The target is a STAS domain-containing protein from Pseudomonadota.

Target sequence: MVYGFLNAFWRHSRQFRTPPGVRSSMATPPIQSVALPRIVDLDALDALREALLDALHAGPVEISAAAVERMSTNGLFMLLSAAETARRAGSELSIVKTSDAVRAAIARLGLAEAFAPLSRDR

Starting nanobody, numbered sequentially along its chain: QVQLVESGGGLVQAGGSLRLACIASGRTLKHFSAAWFRQAPGKEREFVAAISGLDGSTYYGESVKGRFTISRDNAKNTVYLQMNRLKPEDTAVYFCAAQFLAGDGARNPSLLTFWGQGTQVTVSS

Predicted structure:
């Protein structure tokens, strides 16, 4: 998951982005808002991946998980992979709202420490 | 940034039809979810219809189910609301709203970041 996401990110950015290793922090690109669907299962993952890649290419990403009633393991790892991609691109991905289902899924898989830096809901 | 502009509102006789359009500009909105809400004078904003950017599923408020149809044309970045068998109770300002991905969460206005200015629909007896 992580390696595939990073490769796709760099393939998609070839048309218009600066080459890898060239970063500018002189302008703040607009924050990209994404809201997760109620059910994040295998059927949703292709659309989620595409939405996250598009958002990451446009700027920092804020994710709302408030509507989520079911969160798959692969969905959680895709969020972690997108956050790592953002970090490597000199950007940021955060989860600004969550749900009981997402919190429970994170806890059940022992991923609380991995997700803690992504939370911005204060 | 995404800007939403509604069009197609106006005056129509009861039993008639009207088609609203919500045109998005700024960015291409692959996988955006969109919704229509309406607000009549002195009333709370009401959910009308939504279409999921995840899988194209559609959702309707109970008062419009069977009479209204939401659809989208991705090539034009446009979402439509076809309103049939209109009643005086359908009189309201209709707002388009959208959010990337969202799914059926587009029924909840607090999850929608982008809003149009609204278009007036008036249904006469």
């Amino acid at each position: 998951m992580v390696y595939g996401f990073l490769n796709a990110f760099w393939r998609h950015s070839r048309q218009f982005r600066t080459p890898p290793g060239v970063r500018s922090s002189m302008a703040t690109p607009p924050i990209q808002s994404v809201a997760l669907p109620r059910i994040v299962d295998l059927d949703a993952l292709d659309a989620l991946r595409e939405a996250l890649l598009d958002a990451l290419h446009a700027g920092p990403v804020e994710i709302s998980a408030a509507a989520v009633e079911r969160m798959s393991t692969n969905g959680l790892f895709m969020l972690l992979s997108a956050a790592e991609t953002a970090r490597r691109a000199g950007s940021e991905l955060s989860i600004v709202k969550t749900s009981d289902a997402v919190r429970a899924a994170i806890a059940r898989l022992g991923l609380a420490e991995a997700f803690a830096p992504l939370s911005r809901d204060r | 940034q995404v800007q939403l502009v509604e069009s197609g509102g106006g005056l129509v006789q009861a039993g008639g039809s009207l088609r609203l359009a919500c045109i998005a500009s700024g960015r291409t909105l692959k996988h955006f979810s969109a919704a229509w809400f309406r607000q009549a004078p002195g009333k709370e904003r009401e959910f009308v219809a939504a279409i999921s950017g995840l899988d194209g599923s559609t959702y309707y408020g109970e008062s419009v189910k069977g009479r209204f149809t939401i659809s989208r044309d991705n090539a034009k970045n446009t979402v439509y609301l076809q309103m049939n068998r209109l009643k005086p109770e359908d009189t309201a300002v209709y707002f388009c709203a959208a959010q990337f991905l969202a799914g059926d969460g587009a029924r909840n206005p607090s999850l929608l970041t982008f809003w149009g200015q609204g278009t007036q629909v008036t249904v006469s007896s």

Every structure here, and every effect on binding, comes from computation rather than experiment.

We begin with L101F, in the binder's CDR3. Leu101 nestles among the target's Val34, Pro37, Ala47, Leu48 and Ala51, where a strand meets a helix. Predicted affinity falls sharply. The model cannot place this nanobody reliably, so there are no new contacts to inspect, but a rigid aromatic ring is probably too bulky for that hydrophobic groove.

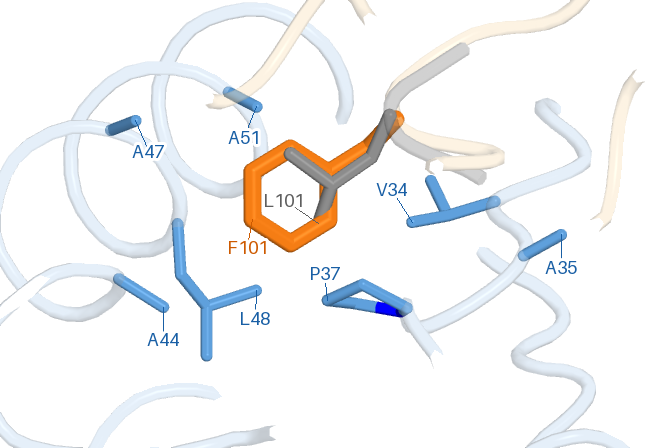
L101F near the target's Val34, Pro37, Leu48 and Ala51, with the old side chain gray, the new one orange and target residues blue. Each close-up shows one of several predicted models, with close polar atoms joined by dashes; the discussion ignores those that don't recur across predictions.

Back on the starting design, L54G changes a CDR2 leucine that rests against the target's Pro37 and Ala44. This is a far poorer predicted binder, again with no dependable docking arrangement. Glycine has no side chain to cover that nonpolar patch and may also loosen the loop; either could contribute.

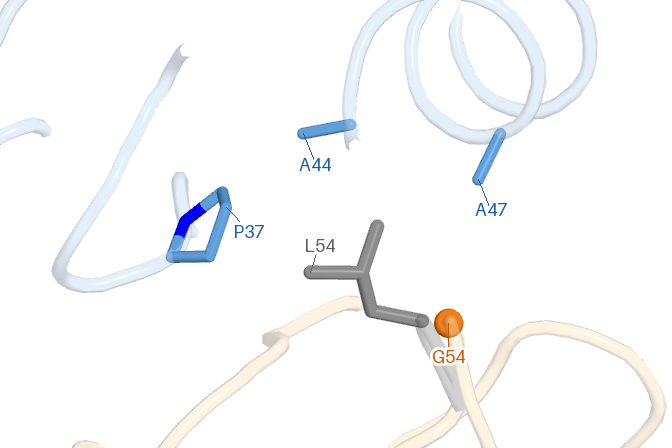
L54G, laid onto the earlier design's pose, beside the target's Pro37, Ala44 and Ala47.

With L101I we return to the leucine in the groove between the target's Val34 and Leu48. The modelled interaction gets stronger, and this becomes the running best. Ile101 keeps Val34, Leu48 and Ala51, and trades Pro37 and Ala47 for Ala35 and Leu52. Elsewhere, the binder's His31 gains a hydrogen bond to target Asp54, and its Leu54 reaches Ala47. Isoleucine is the same size as leucine but branches closer to the backbone, a shape that seems to fit better.

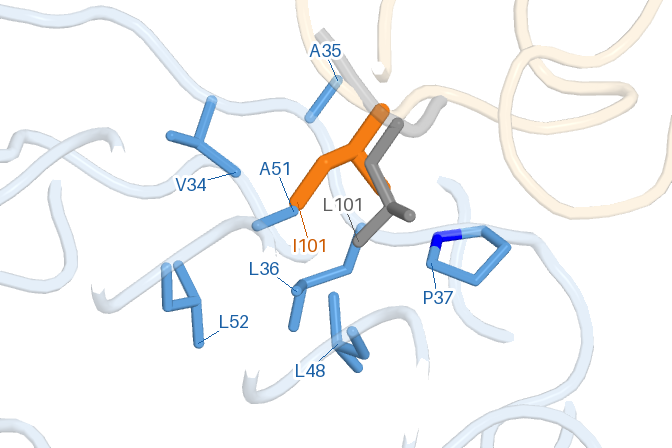
L101I among the target's Val34, Ala35, Leu48, Ala51 and Leu52.

Now H31N, in CDR1. The binder's His31 lies along the target helix at Glu50, Ala51 and Asp54, hydrogen-bonding to the last of these. Predicted affinity falls, so histidine stays. Asn31 touches only Ala51, which suggests that the smaller side chain does not engage the acidic residues as well in this setting.

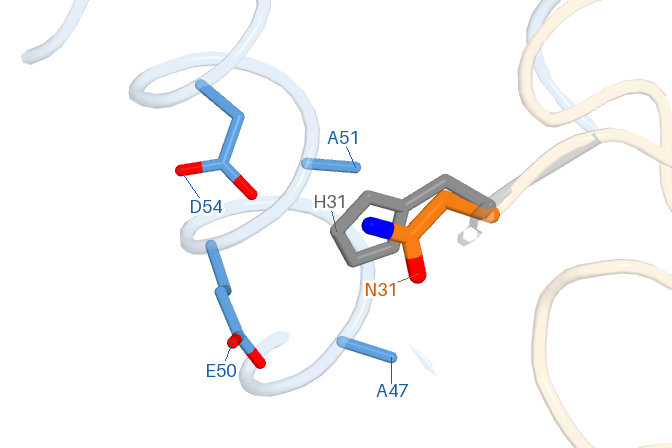
H31N facing the target's Glu50, Ala51 and Asp54.

Next comes F100R, in CDR3. Phe100 leans on the target's Val34, Ala51 and Ala55, while its backbone hydrogen-bonds to that of Ala35. The mutation is predicted to strengthen binding greatly, and we carry it forward. Arg100 preserves those contacts and adds a hydrogen bond to target Gln32, which the binder's Arg27 gives up. Its long hydrocarbon stem can apparently stand in for the ring while its tip finds a polar partner. Neighbors adjust too: His31 moves its hydrogen bond from target Asp54 to Glu50, Gln99 gains one to Ser33, and Leu54 shifts from Ala47 to Ala44.

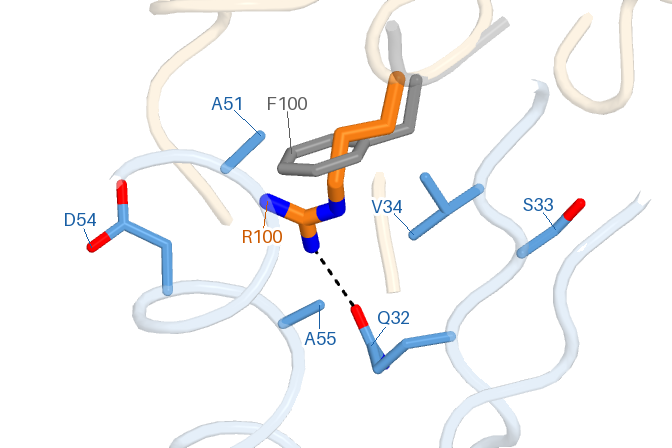
F100R with the target's Gln32, Val34, Ala51 and Ala55.

On this new background we see H31N again, with His31 now touching the target's Ala51 and hydrogen-bonding to Glu50. The modelled interaction is essentially unchanged, and the running best keeps histidine. Asn31 contacts both residues without the hydrogen bond, while the binder's Arg27 and Arg100 form salt bridges to target Asp54. These may compensate, so the cost of a mutation can depend on its neighbors.

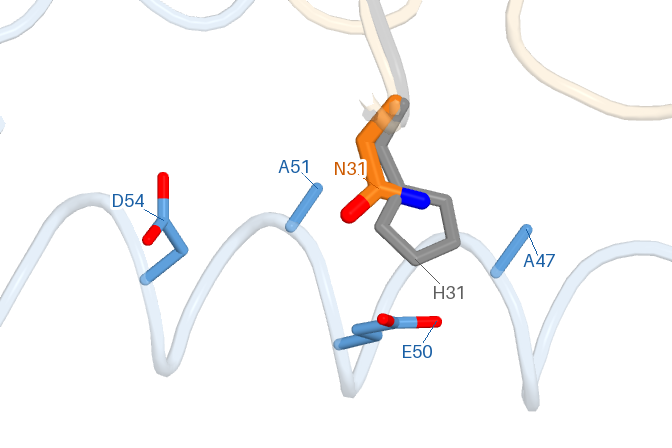
H31N beside the target's Ala47, Glu50, Ala51 and Asp54.

R100V replaces the arginine that bonds to the target's Gln32 and lies across Val34, Ala51 and Ala55. The design is inferior by the score. Val100 retains Val34 and the backbone bond to Ala35, but looks too short to reach the helix. The binder's Arg27 recovers its bond to Gln32, evidently without making up the difference.

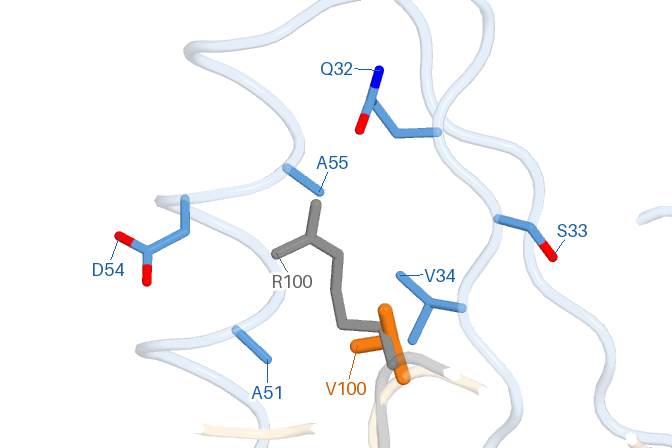
R100V near the target's Gln32, Val34, Ala51 and Ala55.

One position earlier, Q99E alters a glutamine that touches target Ala35 and hydrogen-bonds to Ser33, including its backbone. Predicted affinity holds about level, and we keep glutamine. Glu99 still bonds to Ser33 and touches Ala35, while the binder's Arg100 picks up the bond to the Ser33 backbone. Similar shape and redistributed hydrogen bonding may explain why the charge is tolerated.

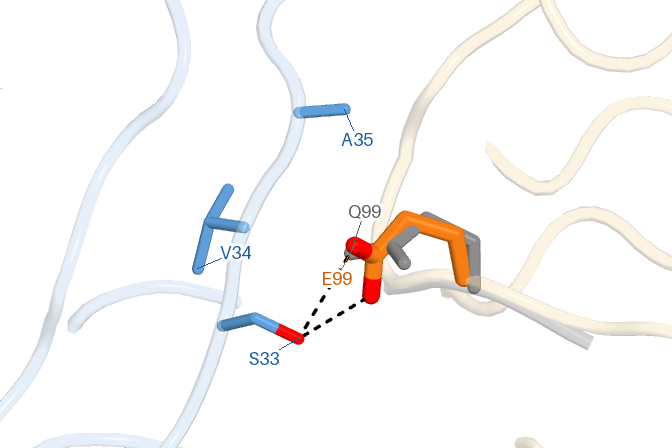
Q99E along the target's Ser33, Val34 and Ala35.

The next design combines R100Q and D104P. Arg100 spans the target's strand and helix, and Asp104, further along CDR3, makes a salt bridge with target Arg38. The modelled interaction gets much weaker, and no trustworthy complex emerges. Glutamine is shorter than arginine, and proline removes a charge while constraining the loop, but we cannot apportion the loss between them.

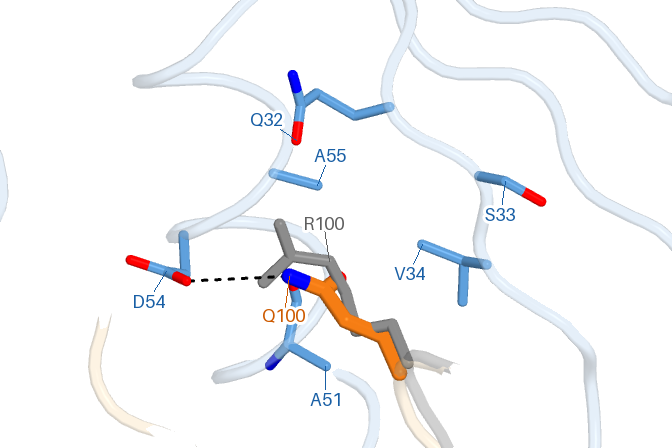
R100Q, from the design that also carries D104P, near the target's Gln32, Val34 and Ala55.

Then we have R27S together with L54I. In CDR1, Arg27 only grazes the target's Gln32 and Ala58; in CDR2, Leu54 covers Pro37 and Ala44. The pair is superior by the score, and both enter the running best. Ser27 makes no lasting contact with the target, while Ile54 keeps Pro37 and Ala44 and adds Ala47. Fuller coverage of that nonpolar patch is a plausible reason, though neither mutation is tested alone.

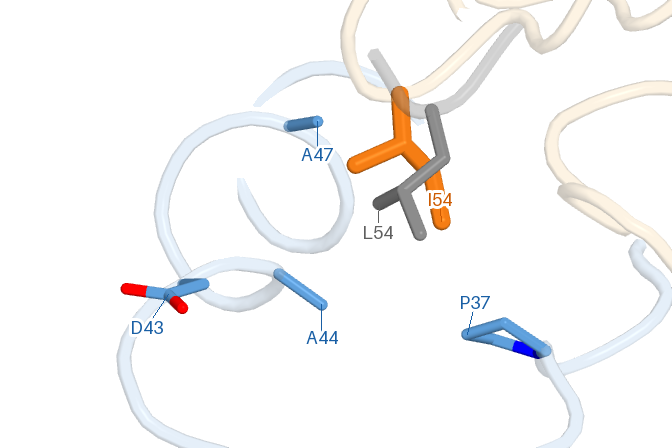
L54I, from the design that also carries R27S, against the target's Pro37, Ala44 and Ala47.

R100L with I101R changes adjacent CDR3 residues. At this point Arg100 bonds to the target's Gln32 and touches Ala51 and Ala55, while Ile101 sits among Ala35, Pro37, Leu48 and Ala51. Predicted affinity drops steeply, and the binder's position becomes uncertain. Burying a charge in a hydrophobic groove is usually costly, and leucine cannot supply arginine's polar tip, so either mutation could be responsible.

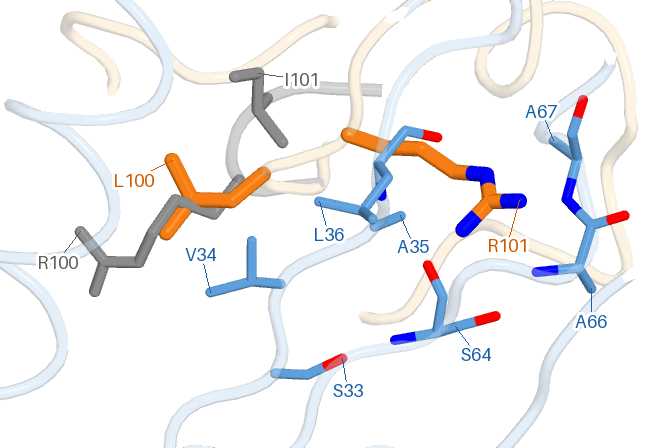
R100L and I101R, laid onto the earlier design's pose, near the target's Ser33, Val34, Ala35 and Leu36.

Another pairing is G53H with R100W. Gly53, in CDR2, just brushes target Ala47, and Arg100 links Gln32 to the helix at Ala51 and Ala55. The result is a much poorer predicted binder, for which the model settles on no convincing placement. Both mutations introduce rings and might crowd the interface, but their effects cannot be separated.

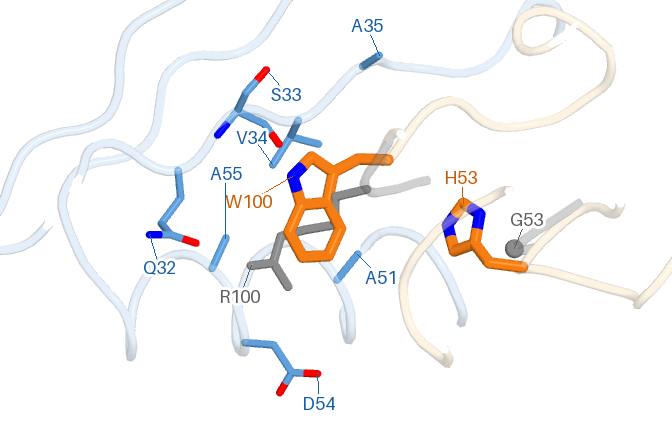
R100W and G53H, laid onto the earlier design's pose, with the target's Gln32, Val34, Ala51 and Ala55.

R100T changes only that arginine, with its contacts to the target's Gln32, Ala51 and Ala55. It is predicted to weaken binding substantially. Thr100 keeps the backbone bond to Ala35, touches Val34 and hydrogen-bonds to the Ser33 backbone, but loses Gln32 and the helix. The binder's Ile54 also slips off Ala47. As with valine, a short side chain seems unable to span this site.

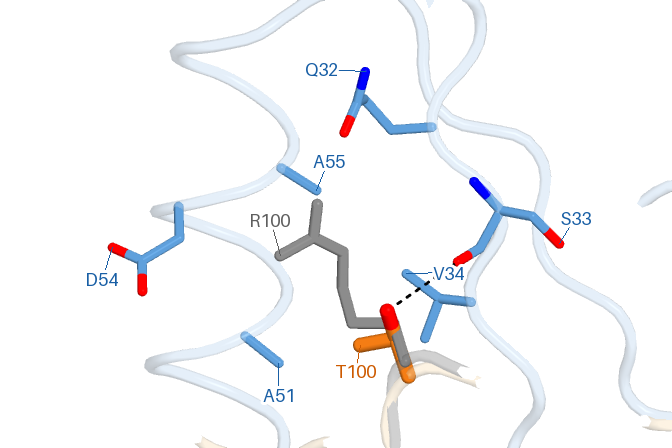
R100T beside the target's Gln32, Ser33, Val34 and Ala51.

R100Y puts a hydroxyl-bearing ring in place of the same arginine, between the target's Gln32 and its helix. This design is far inferior by the score. Tyr100 touches Val34 and Ala55 and hydrogen-bonds to the Ala55 backbone, yet misses Gln32 and Ala51. The binder's Gln99 loses its bond to the Ser33 backbone, and Ile101 loses Ala35. Reach alone appears insufficient; arginine's flexibility and charged tip probably matter too.

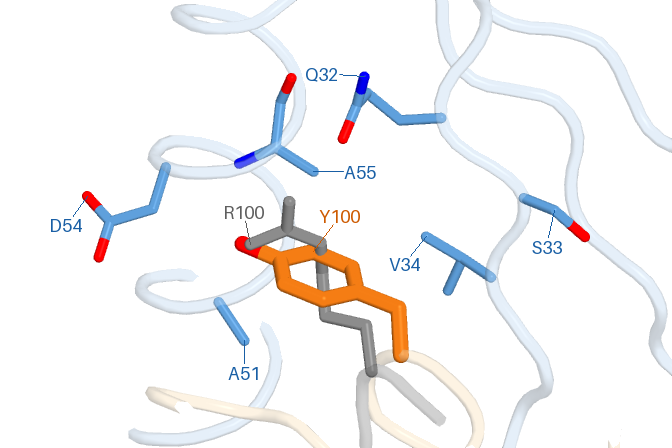
R100Y among the target's Gln32, Val34, Ala51 and Ala55.

D104T replaces the CDR3 aspartate that lies against target Arg38 and forms a salt bridge with it. The modelled interaction gets weaker, so aspartate stays. Thr104 has only glancing contact with Arg38, and since this mutation stands alone, it suggests that the charge pairing contributes.

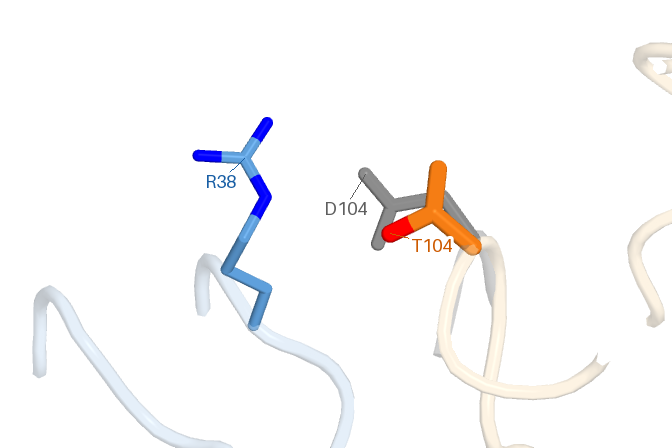
D104T opposite the target's Arg38.

The best design overall therefore carries R27S, L54I, F100R and L101I. It is a far better predicted binder than the starting nanobody, and its interface is modelled with confidence.

Final sequence: QVQLVESGGGLVQAGGSLRLACIASGSTLKHFSAAWFRQAPGKEREFVAAISGIDGSTYYGESVKGRFTISRDNAKNTVYLQMNRLKPEDTAVYFCAAQRIAGDGARNPSLLTFWGQGTQVTVSS

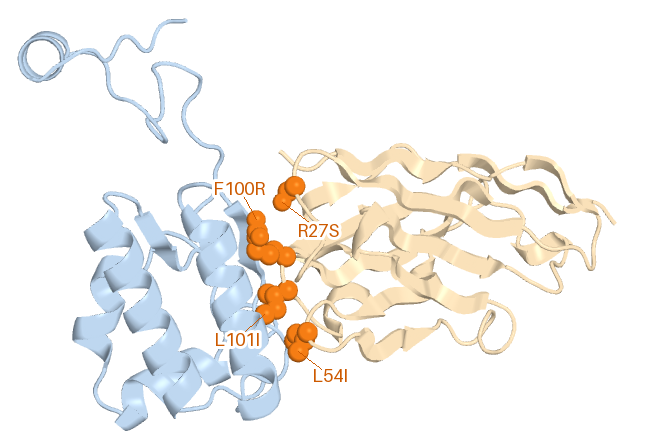
The final complex, with the target pale blue, the binder pale orange and the side chains that differ from the start as orange spheres.

So what does this target want? The predictions favor a CDR3 that runs along its strand, with binder positions 100 and 102 making backbone hydrogen bonds to Ala35, and Gln99 and Thr113 bonding to Ser33. Position 101 calls for a branched aliphatic side chain in the groove by Leu48 and Ala51, isoleucine doing best. At 100 they favor arginine, which reaches both Gln32 and the helix.

Around that core, they favor isoleucine or leucine at binder position 54, over the target's Pro37 and Ala44, and aspartate at 104, opposite Arg38. Histidine is the safer choice at 31, beside Glu50, while 99 accepts glutamine or glutamate and 27 need not touch the target. The choices to avoid, by these predictions, are phenylalanine and probably arginine at 101, short or aromatic side chains at 100, glycine at 54, and giving up the negative charge at 104.